Shaping a minibinder for cyclic pyranopterin monophosphate synthase

An arginine, long and positively charged, sits beside a patch of isoleucines on a helix of bacterial cyclic pyranopterin monophosphate synthase. That helix, a neighbouring strand and the adjoining loops make up the site for a 64-residue minibinder. All structures and binding effects here are computed predictions, with no experiment behind them.

Target sequence: MSDELTHLDEQGRARMVDVGAKDATARTAVASALLRMQPETRARLVSGDVPKGDVLATARIAGIQAAKRTPELIPLCHAIALTSVEVHFELDAHDERVVHVRATARAKDRTGVEMEALTAVSIAALTLYDMLKAIDRGMTIEQIALEEKHGGKSGDWVR

Starting binder: REFSSLEEAIAAYRQTGDAAELIAFIAYPTPEQFERADEELANMSDEQLDELLAIVREYARERR

A model of the two together, with the target as the first chain:
Amino acid sequence: MSDELTHLDEQGRARMVDVGAKDATARTAVASALLRMQPETRARLVSGDVPKGDVLATARIAGIQAAKRTPELIPLCHAIALTSVEVHFELDAHDERVVHVRATARAKDRTGVEMEALTAVSIAALTLYDMLKAIDRGMTIEQIALEEKHGGKSGDWVR
Amino acid sequence: REFSSLEEAIAAYRQTGDAAELIAFIAYPTPEQFERADEELANMSDEQLDELLAIVREYARERR
């Protein structure tokens, strides 16, 4: 498949990708981000304490909302009726300073859902940062990346 | 207390006024609950999601 820029015309001007000739098919995309924080911050996030549930709940909802609002945030993306959006948080098994955020978007549509997954994971990570910054302003969000995409005529891609 | 869906968790919240179980459901779903909850969240309107966030914000404010 050609890796050309599809949002630009021959003069380099922005335009939306024409998807009118494509069939609606099942689409999945997975994206990830890494939050790096102090070990104490991570311990507070993942204790079994009910008060910390509001942080994860807020970040999960914010990520899902962001996926649905992707065409409002990424100007040339089509609106897509998502069938599900998952946002997962996982502790790194070896590095006590690291939390992984993972988002999976699914739809039946004429275009893929890569941007929706990337937007979801990005906003979930930003929301975690915002809610924890009072105790750990030095946190970083790293490695926002597409991990997988499935479906469509271009086929599957896995990092 | 033990919900199979987000709809059930919301209904319990509306009956009791206590958001703790709803927020725990959203934050820490079991693997079985996770699949159903994410589908429900994806199908919610922006207004419904804003209402959920308002509940979470109020709960957080009261517990901080």

The binder's second helix lies against target G53, A57 and I61, near that arginine, R60. Its third helix runs along the target strand from S84 to H88, and its fourth follows the target helix from D54 to R69. Each candidate is built from and compared with the template, meaning the best design so far.

1. The A60→W variant should bind the target less tightly than the template. Binder A60, on the fourth helix, rests against target D54. With tryptophan there, no reliable bound structure emerges, so we can only infer that the large ring is a poor fit beside the aspartate. Alanine stays.

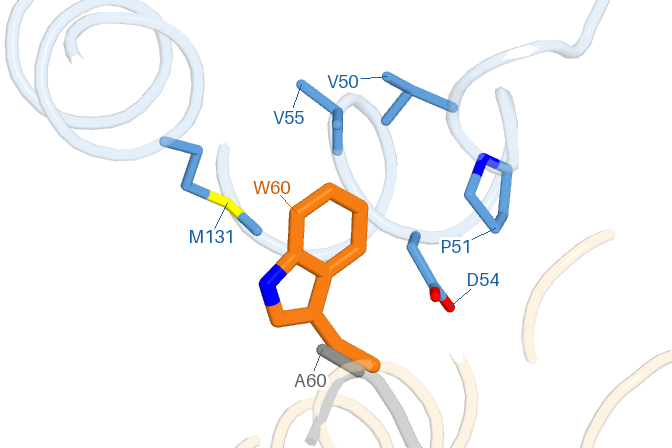
Binder A60→W near target P51, D54 and V55, with the old side chain gray, the new one orange and target residues blue. Here and below, any dashes link polar atoms that lie close in one sampled model; a bond that most other predictions lack is treated as absent in the text.

2. What A27→L does to predicted binding is weaken it sharply. Binder A27, on the second helix, sits against target G53, L56 and A57. Glycine and alanine let helices approach closely, so leucine may need more room than there is, though the modelled complex is too uncertain to show this.

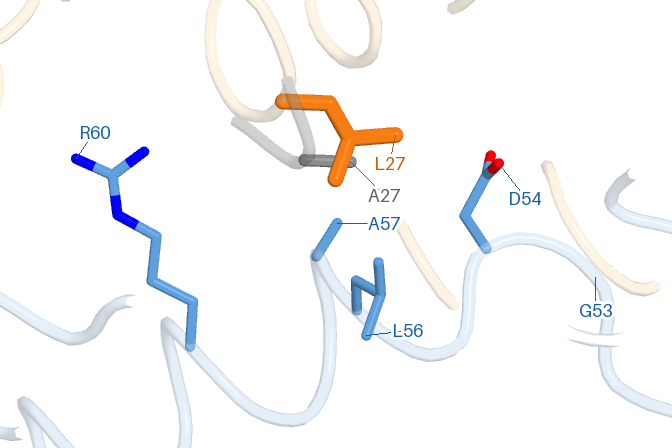
Binder A27→L with target G53, L56 and A57.

3. Here's what I26→F does to this binder: it greatly lowers predicted affinity. In the template, second-helix I26 touches target A57 and I61 while its backbone hydrogen-bonds to R60. The candidate cannot be placed with confidence. Phenylalanine is also hydrophobic, so its broad, rigid shape is the likelier problem.

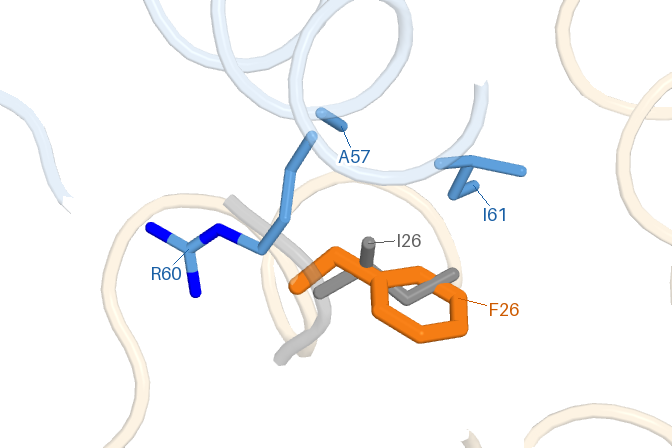
Binder I26→F with target A57, R60 and I61.

4. The L41→P variant is expected to bind more weakly than the template. Binder L41 meets target I64 from within the third helix. Proline lacks the backbone amide hydrogen that a helix relies on and may distort this segment, although there is no dependable complex to inspect.

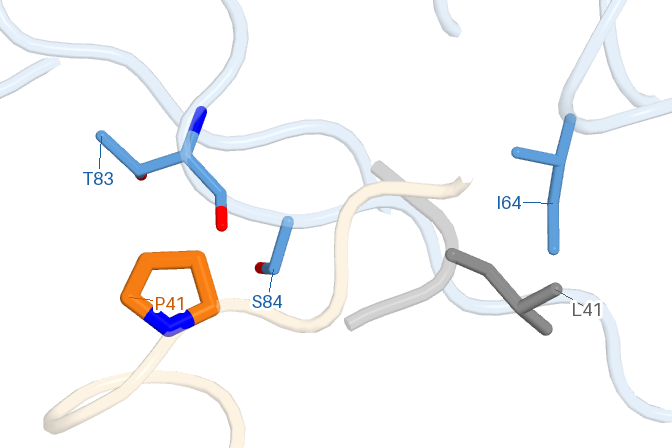
Binder L41→P, laid onto the template's pose, near target I64, T83 and S84.

5. What F34→Q does to modelled binding is strengthen it. On the third helix, phenylalanine lies against target E86 and H88. Glutamine stays against H88 and adds a hydrogen bond to it, which plausibly suits this polar strand better. Although binder Y28 loses its hydrogen bond to the target G53 backbone and its contact with L56, this candidate becomes the template.

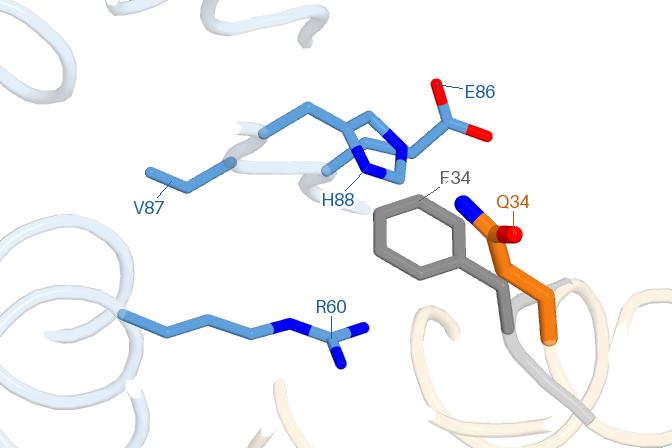
Binder F34→Q with target R60, E86 and H88.

6. Here's the prediction for I23→Y: affinity falls steeply. Binder I23, on the second helix, lies against target G53, which has no side chain to hold a partner at a distance. Tyrosine may be too large for so close an approach, but the candidate has no trustworthy placement to confirm it.

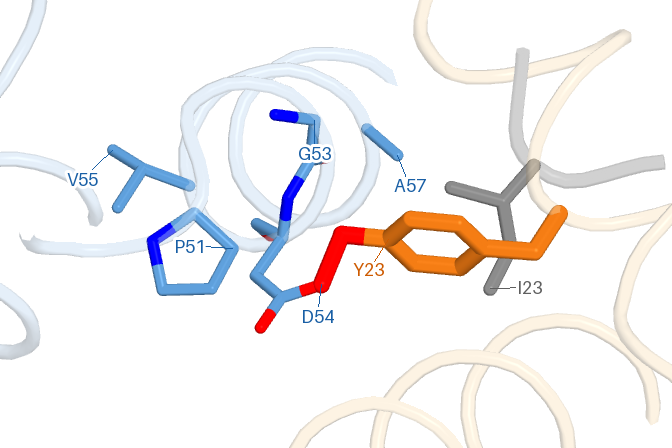
Binder I23→Y with target P51, G53 and D54.

7. The A60→L variant should hold the target less tightly than the template. Leucine still touches target D54, and binder Y59 joins it, but binder I23 loses its contact with target G53. Taken with the tryptophan result, this suggests that extra bulk here disturbs how the neighbouring helices sit.

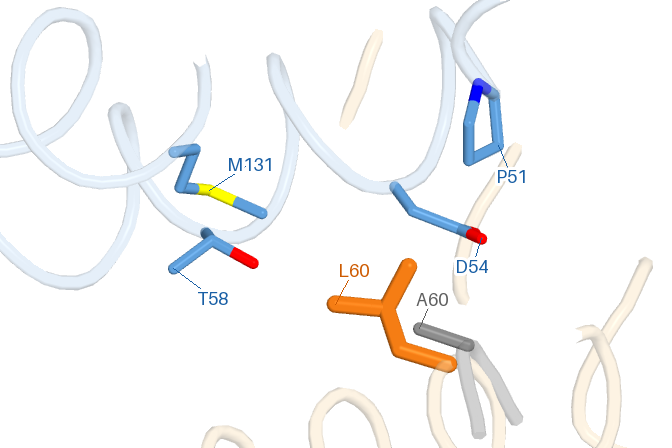
Binder A60→L with target P51, D54 and T58.

8. What Q34→N and L49→H together do to predicted binding is weaken it. The shorter asparagine loses the hydrogen bond to target H88 and only grazes H88 and R60. On the fourth helix, histidine keeps leucine's contacts with target I61 and Q65 but trades K68 for I64. Either the shorter reach or a polar ring among isoleucines could be responsible, and neither replacement is kept.

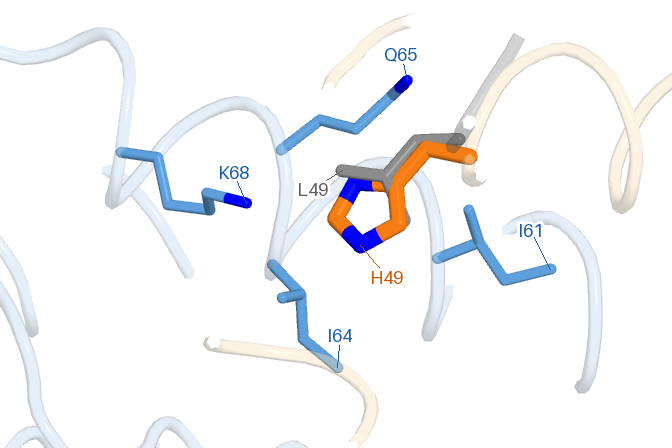
Binder L49→H with target I61, I64, Q65 and K68.

9. Here's what L49→Q does by itself: it lowers computed affinity. Leucine spans target I61, Q65 and K68, whereas glutamine retains only Q65. The position seems to need a hydrophobic side chain that can cover the isoleucine and the carbon stems of its polar neighbours, which would also fit the histidine candidate.

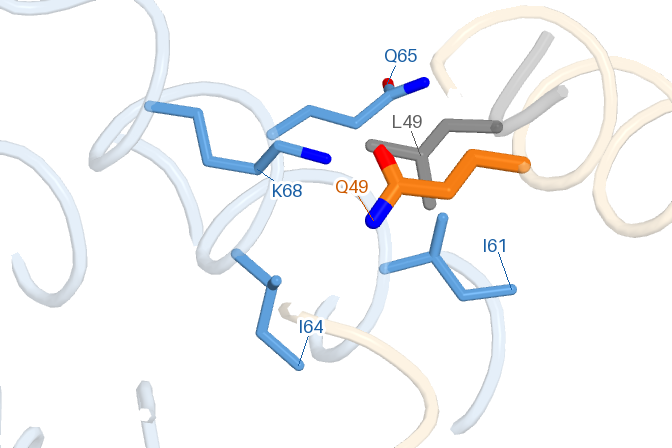
Binder L49→Q with target I61, Q65 and K68.

10. The A27→N variant should bind less well than the template. Asparagine hydrogen-bonds to the backbone of target A57 but gives up alanine's contacts with G53 and L56. Binder P29 also leaves target R60, and binder V56 leaves target D54. The added hydrogen bond apparently cannot pay for losing alanine's close fit.

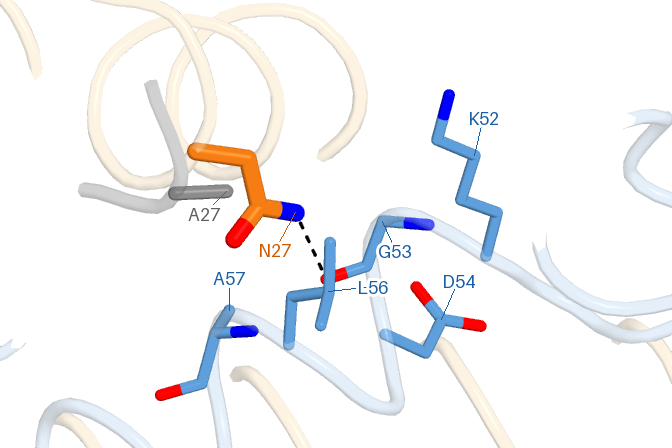
Binder A27→N with target G53, L56 and A57.

11. The predicted effect of Y28→R is to weaken binding. In this template, Y28 reaches from the loop after the second helix to target V50 and P51. Arginine instead forms a salt bridge with target D54, while binder I23 loses touch with target G53. Surface charges are already well hydrated, so the new pairing may be worth less than the nonpolar contacts it replaces.

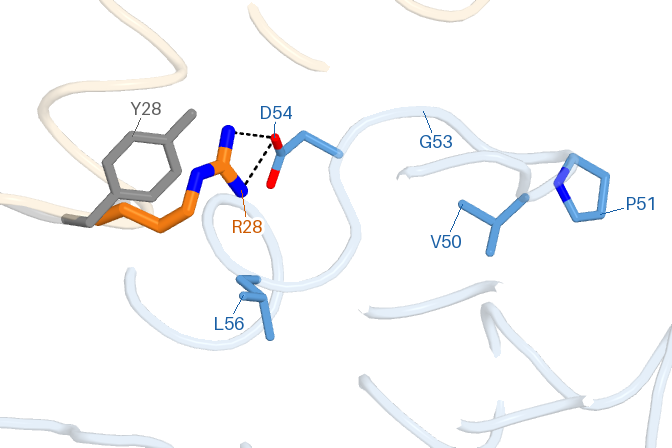
Binder Y28→R with target V50, P51 and D54.

12. Here's what A27→L does on the template that now carries Q34: it again lowers predicted affinity by a wide margin. This time leucine can be seen touching target G53, L56 and A57, just as alanine does. Elsewhere, binder I26, P29 and L49 lose contact with target A57, R60 and I61 respectively, although binder V56 gains A57. Leucine seems to act as a wedge, keeping its own contacts at the expense of others.

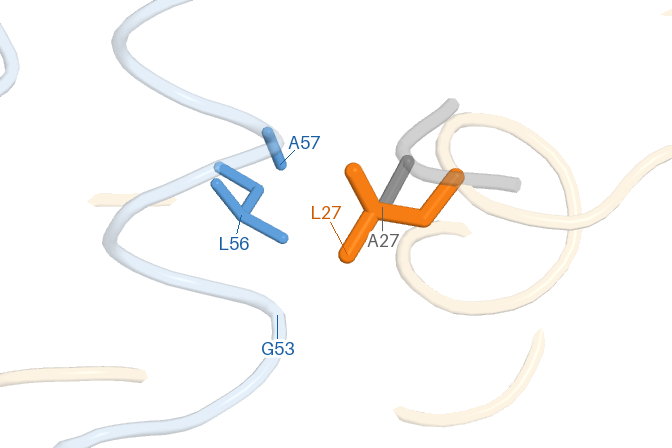
Binder A27→L beside target G53, L56 and A57.

13. The Y28→I variant should be a weaker binder than the template. Isoleucine loses tyrosine's contacts with target V50 and P51 and merely brushes L56. Since arginine also falls short, this loop position probably benefits from the reach and flat surface of the aromatic ring.

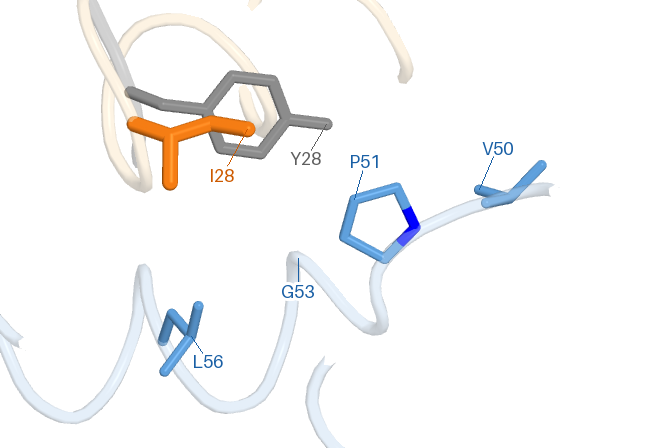
Binder Y28→I with target V50, P51 and L56.

14. What D38→I does to computed binding is weaken it. Binder D38, on the third helix, has mixed surroundings: it forms a salt bridge with target R60 but sits against the like charge of E86. Isoleucine removes both charge interactions and touches target E86 and H88. A branched, oily group against polar residues appears to be a poor exchange for the salt bridge.

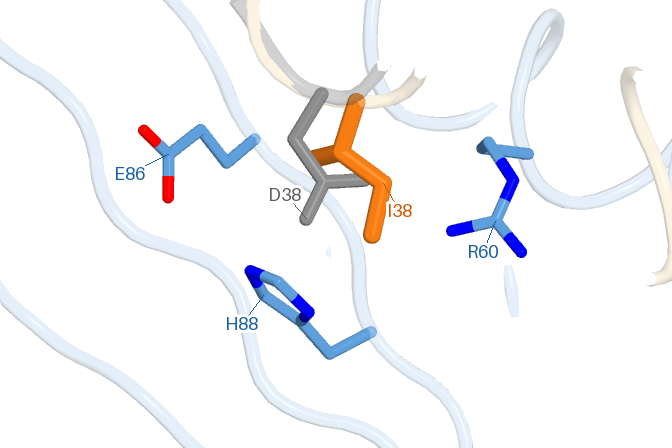
Binder D38→I with target R60, E86 and H88, the old binder laid onto the new pose.

15. Here's what D38→G does to this binder: it greatly raises predicted affinity. Glycine also gives up the salt bridge, but its backbone now hydrogen-bonds directly to the backbone of target V85. Target R60 finds new hydrogen bonds with binder Q34 and the A27 backbone, and binder Y28 meets target L56. Isoleucine removes the repulsion from E86 too, so glycine's advantage probably lies in letting the helix approach the strand. This candidate becomes the template.

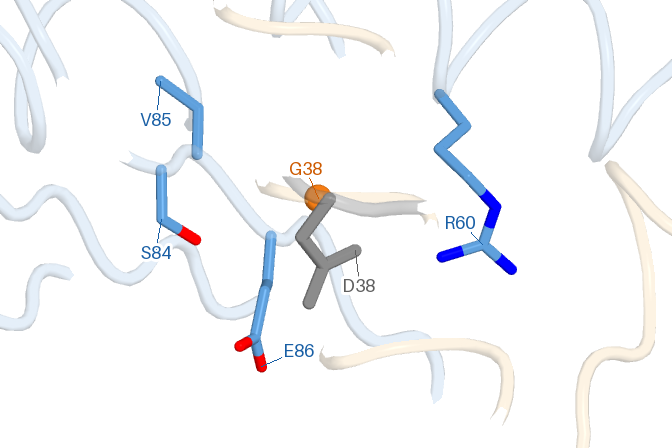
Binder D38→G with target R60, V85 and E86.

16. The A42→F variant should bind less tightly than the new template. Binder A42, further along the third helix, touches target S84 and hydrogen-bonds through its backbone to K68. Phenylalanine keeps that bond and spreads across target I64, K68 and L82 through V85. However, the hydrogen bonds from binder G38 to target V85 and from binder Q34 to target R60 disappear, suggesting that the ring props the helix away from the strand.

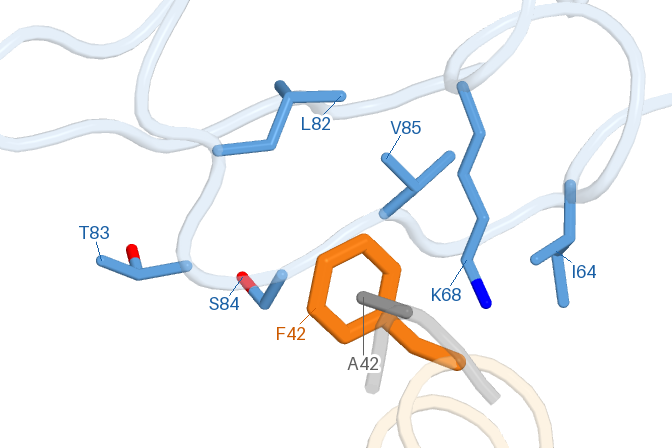
Binder A42→F with target I64, K68, S84 and V85.

17. What I23→V and V56→I together do to predicted binding is strengthen it. The smaller valine still meets target G53, and the larger isoleucine, on the fourth helix, still meets target D54 and A57. Elsewhere, binder L41 gains target I61 and binder A42 gains target T83. The binder may settle more snugly, but neither replacement can be credited alone. Both enter the template.

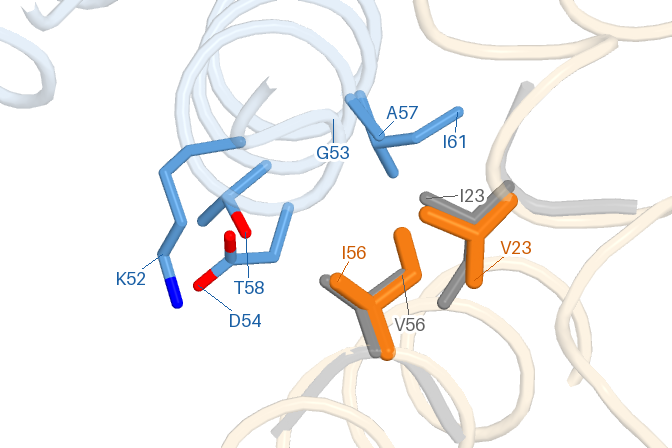
Binder I23→V and V56→I with target G53, D54 and A57.

18. Here's what Q34→E and E35→K do as a pair: they leave predicted affinity about the same. Glutamate keeps the hydrogen bond to target H88, loses the one to R60 and brings a like charge near E86. Binder position 35 only skims the target strand with either side chain. Lysine might offset the added negative charge, or both effects may simply be small. The template stays as it is.

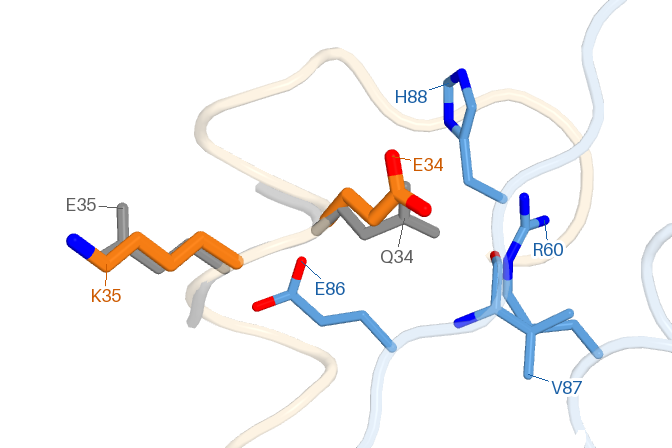
Binder Q34→E and E35→K with target R60, E86 and H88.

The best design overall carries I23→V, F34→Q, D38→G and V56→I. It is predicted to bind far better than the starting binder, and its interface is modelled with confidence.

Final binder: REFSSLEEAIAAYRQTGDAAELVAFIAYPTPEQQERAGEELANMSDEQLDELLAIIREYARERR

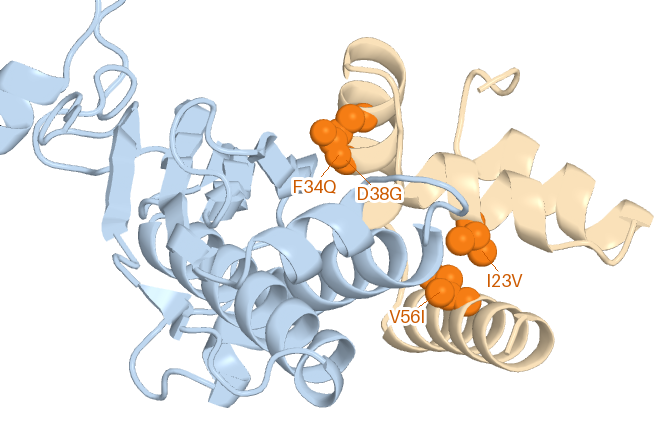
The final complex, with the target pale blue, the binder pale orange and side chains that differ from the start as orange spheres.

Along the target helix, the predictions favor medium-sized aliphatic side chains. Binder I26, L41, L49 and L53 gather around target I61, while binder V23 and I56, favored as a pair, cover the stretch from target G53 to A57. In the binder's loop, tyrosine at 28 fares better than arginine or isoleucine.

Where the proteins come close, the predictions favor small residues: alanine at binder positions 27, 42 and 60, and especially glycine at 38, whose backbone bonds to target V85. Facing the polar strand, they favor a side chain at 34 that can hydrogen-bond to target H88, as glutamine does while also reaching R60. Binder D46 and D50 add polar links to target R69 and Q65, though no candidate tests them.

The replacements to avoid, by these predictions, are aromatic rings at binder positions 23 and 26, added bulk at 27, 38, 42 or 60, a polar residue at 49 and proline at 41. A new salt bridge, hydrogen bond or broad contact can still leave modelled binding weaker when it costs the close fit of the residues around it.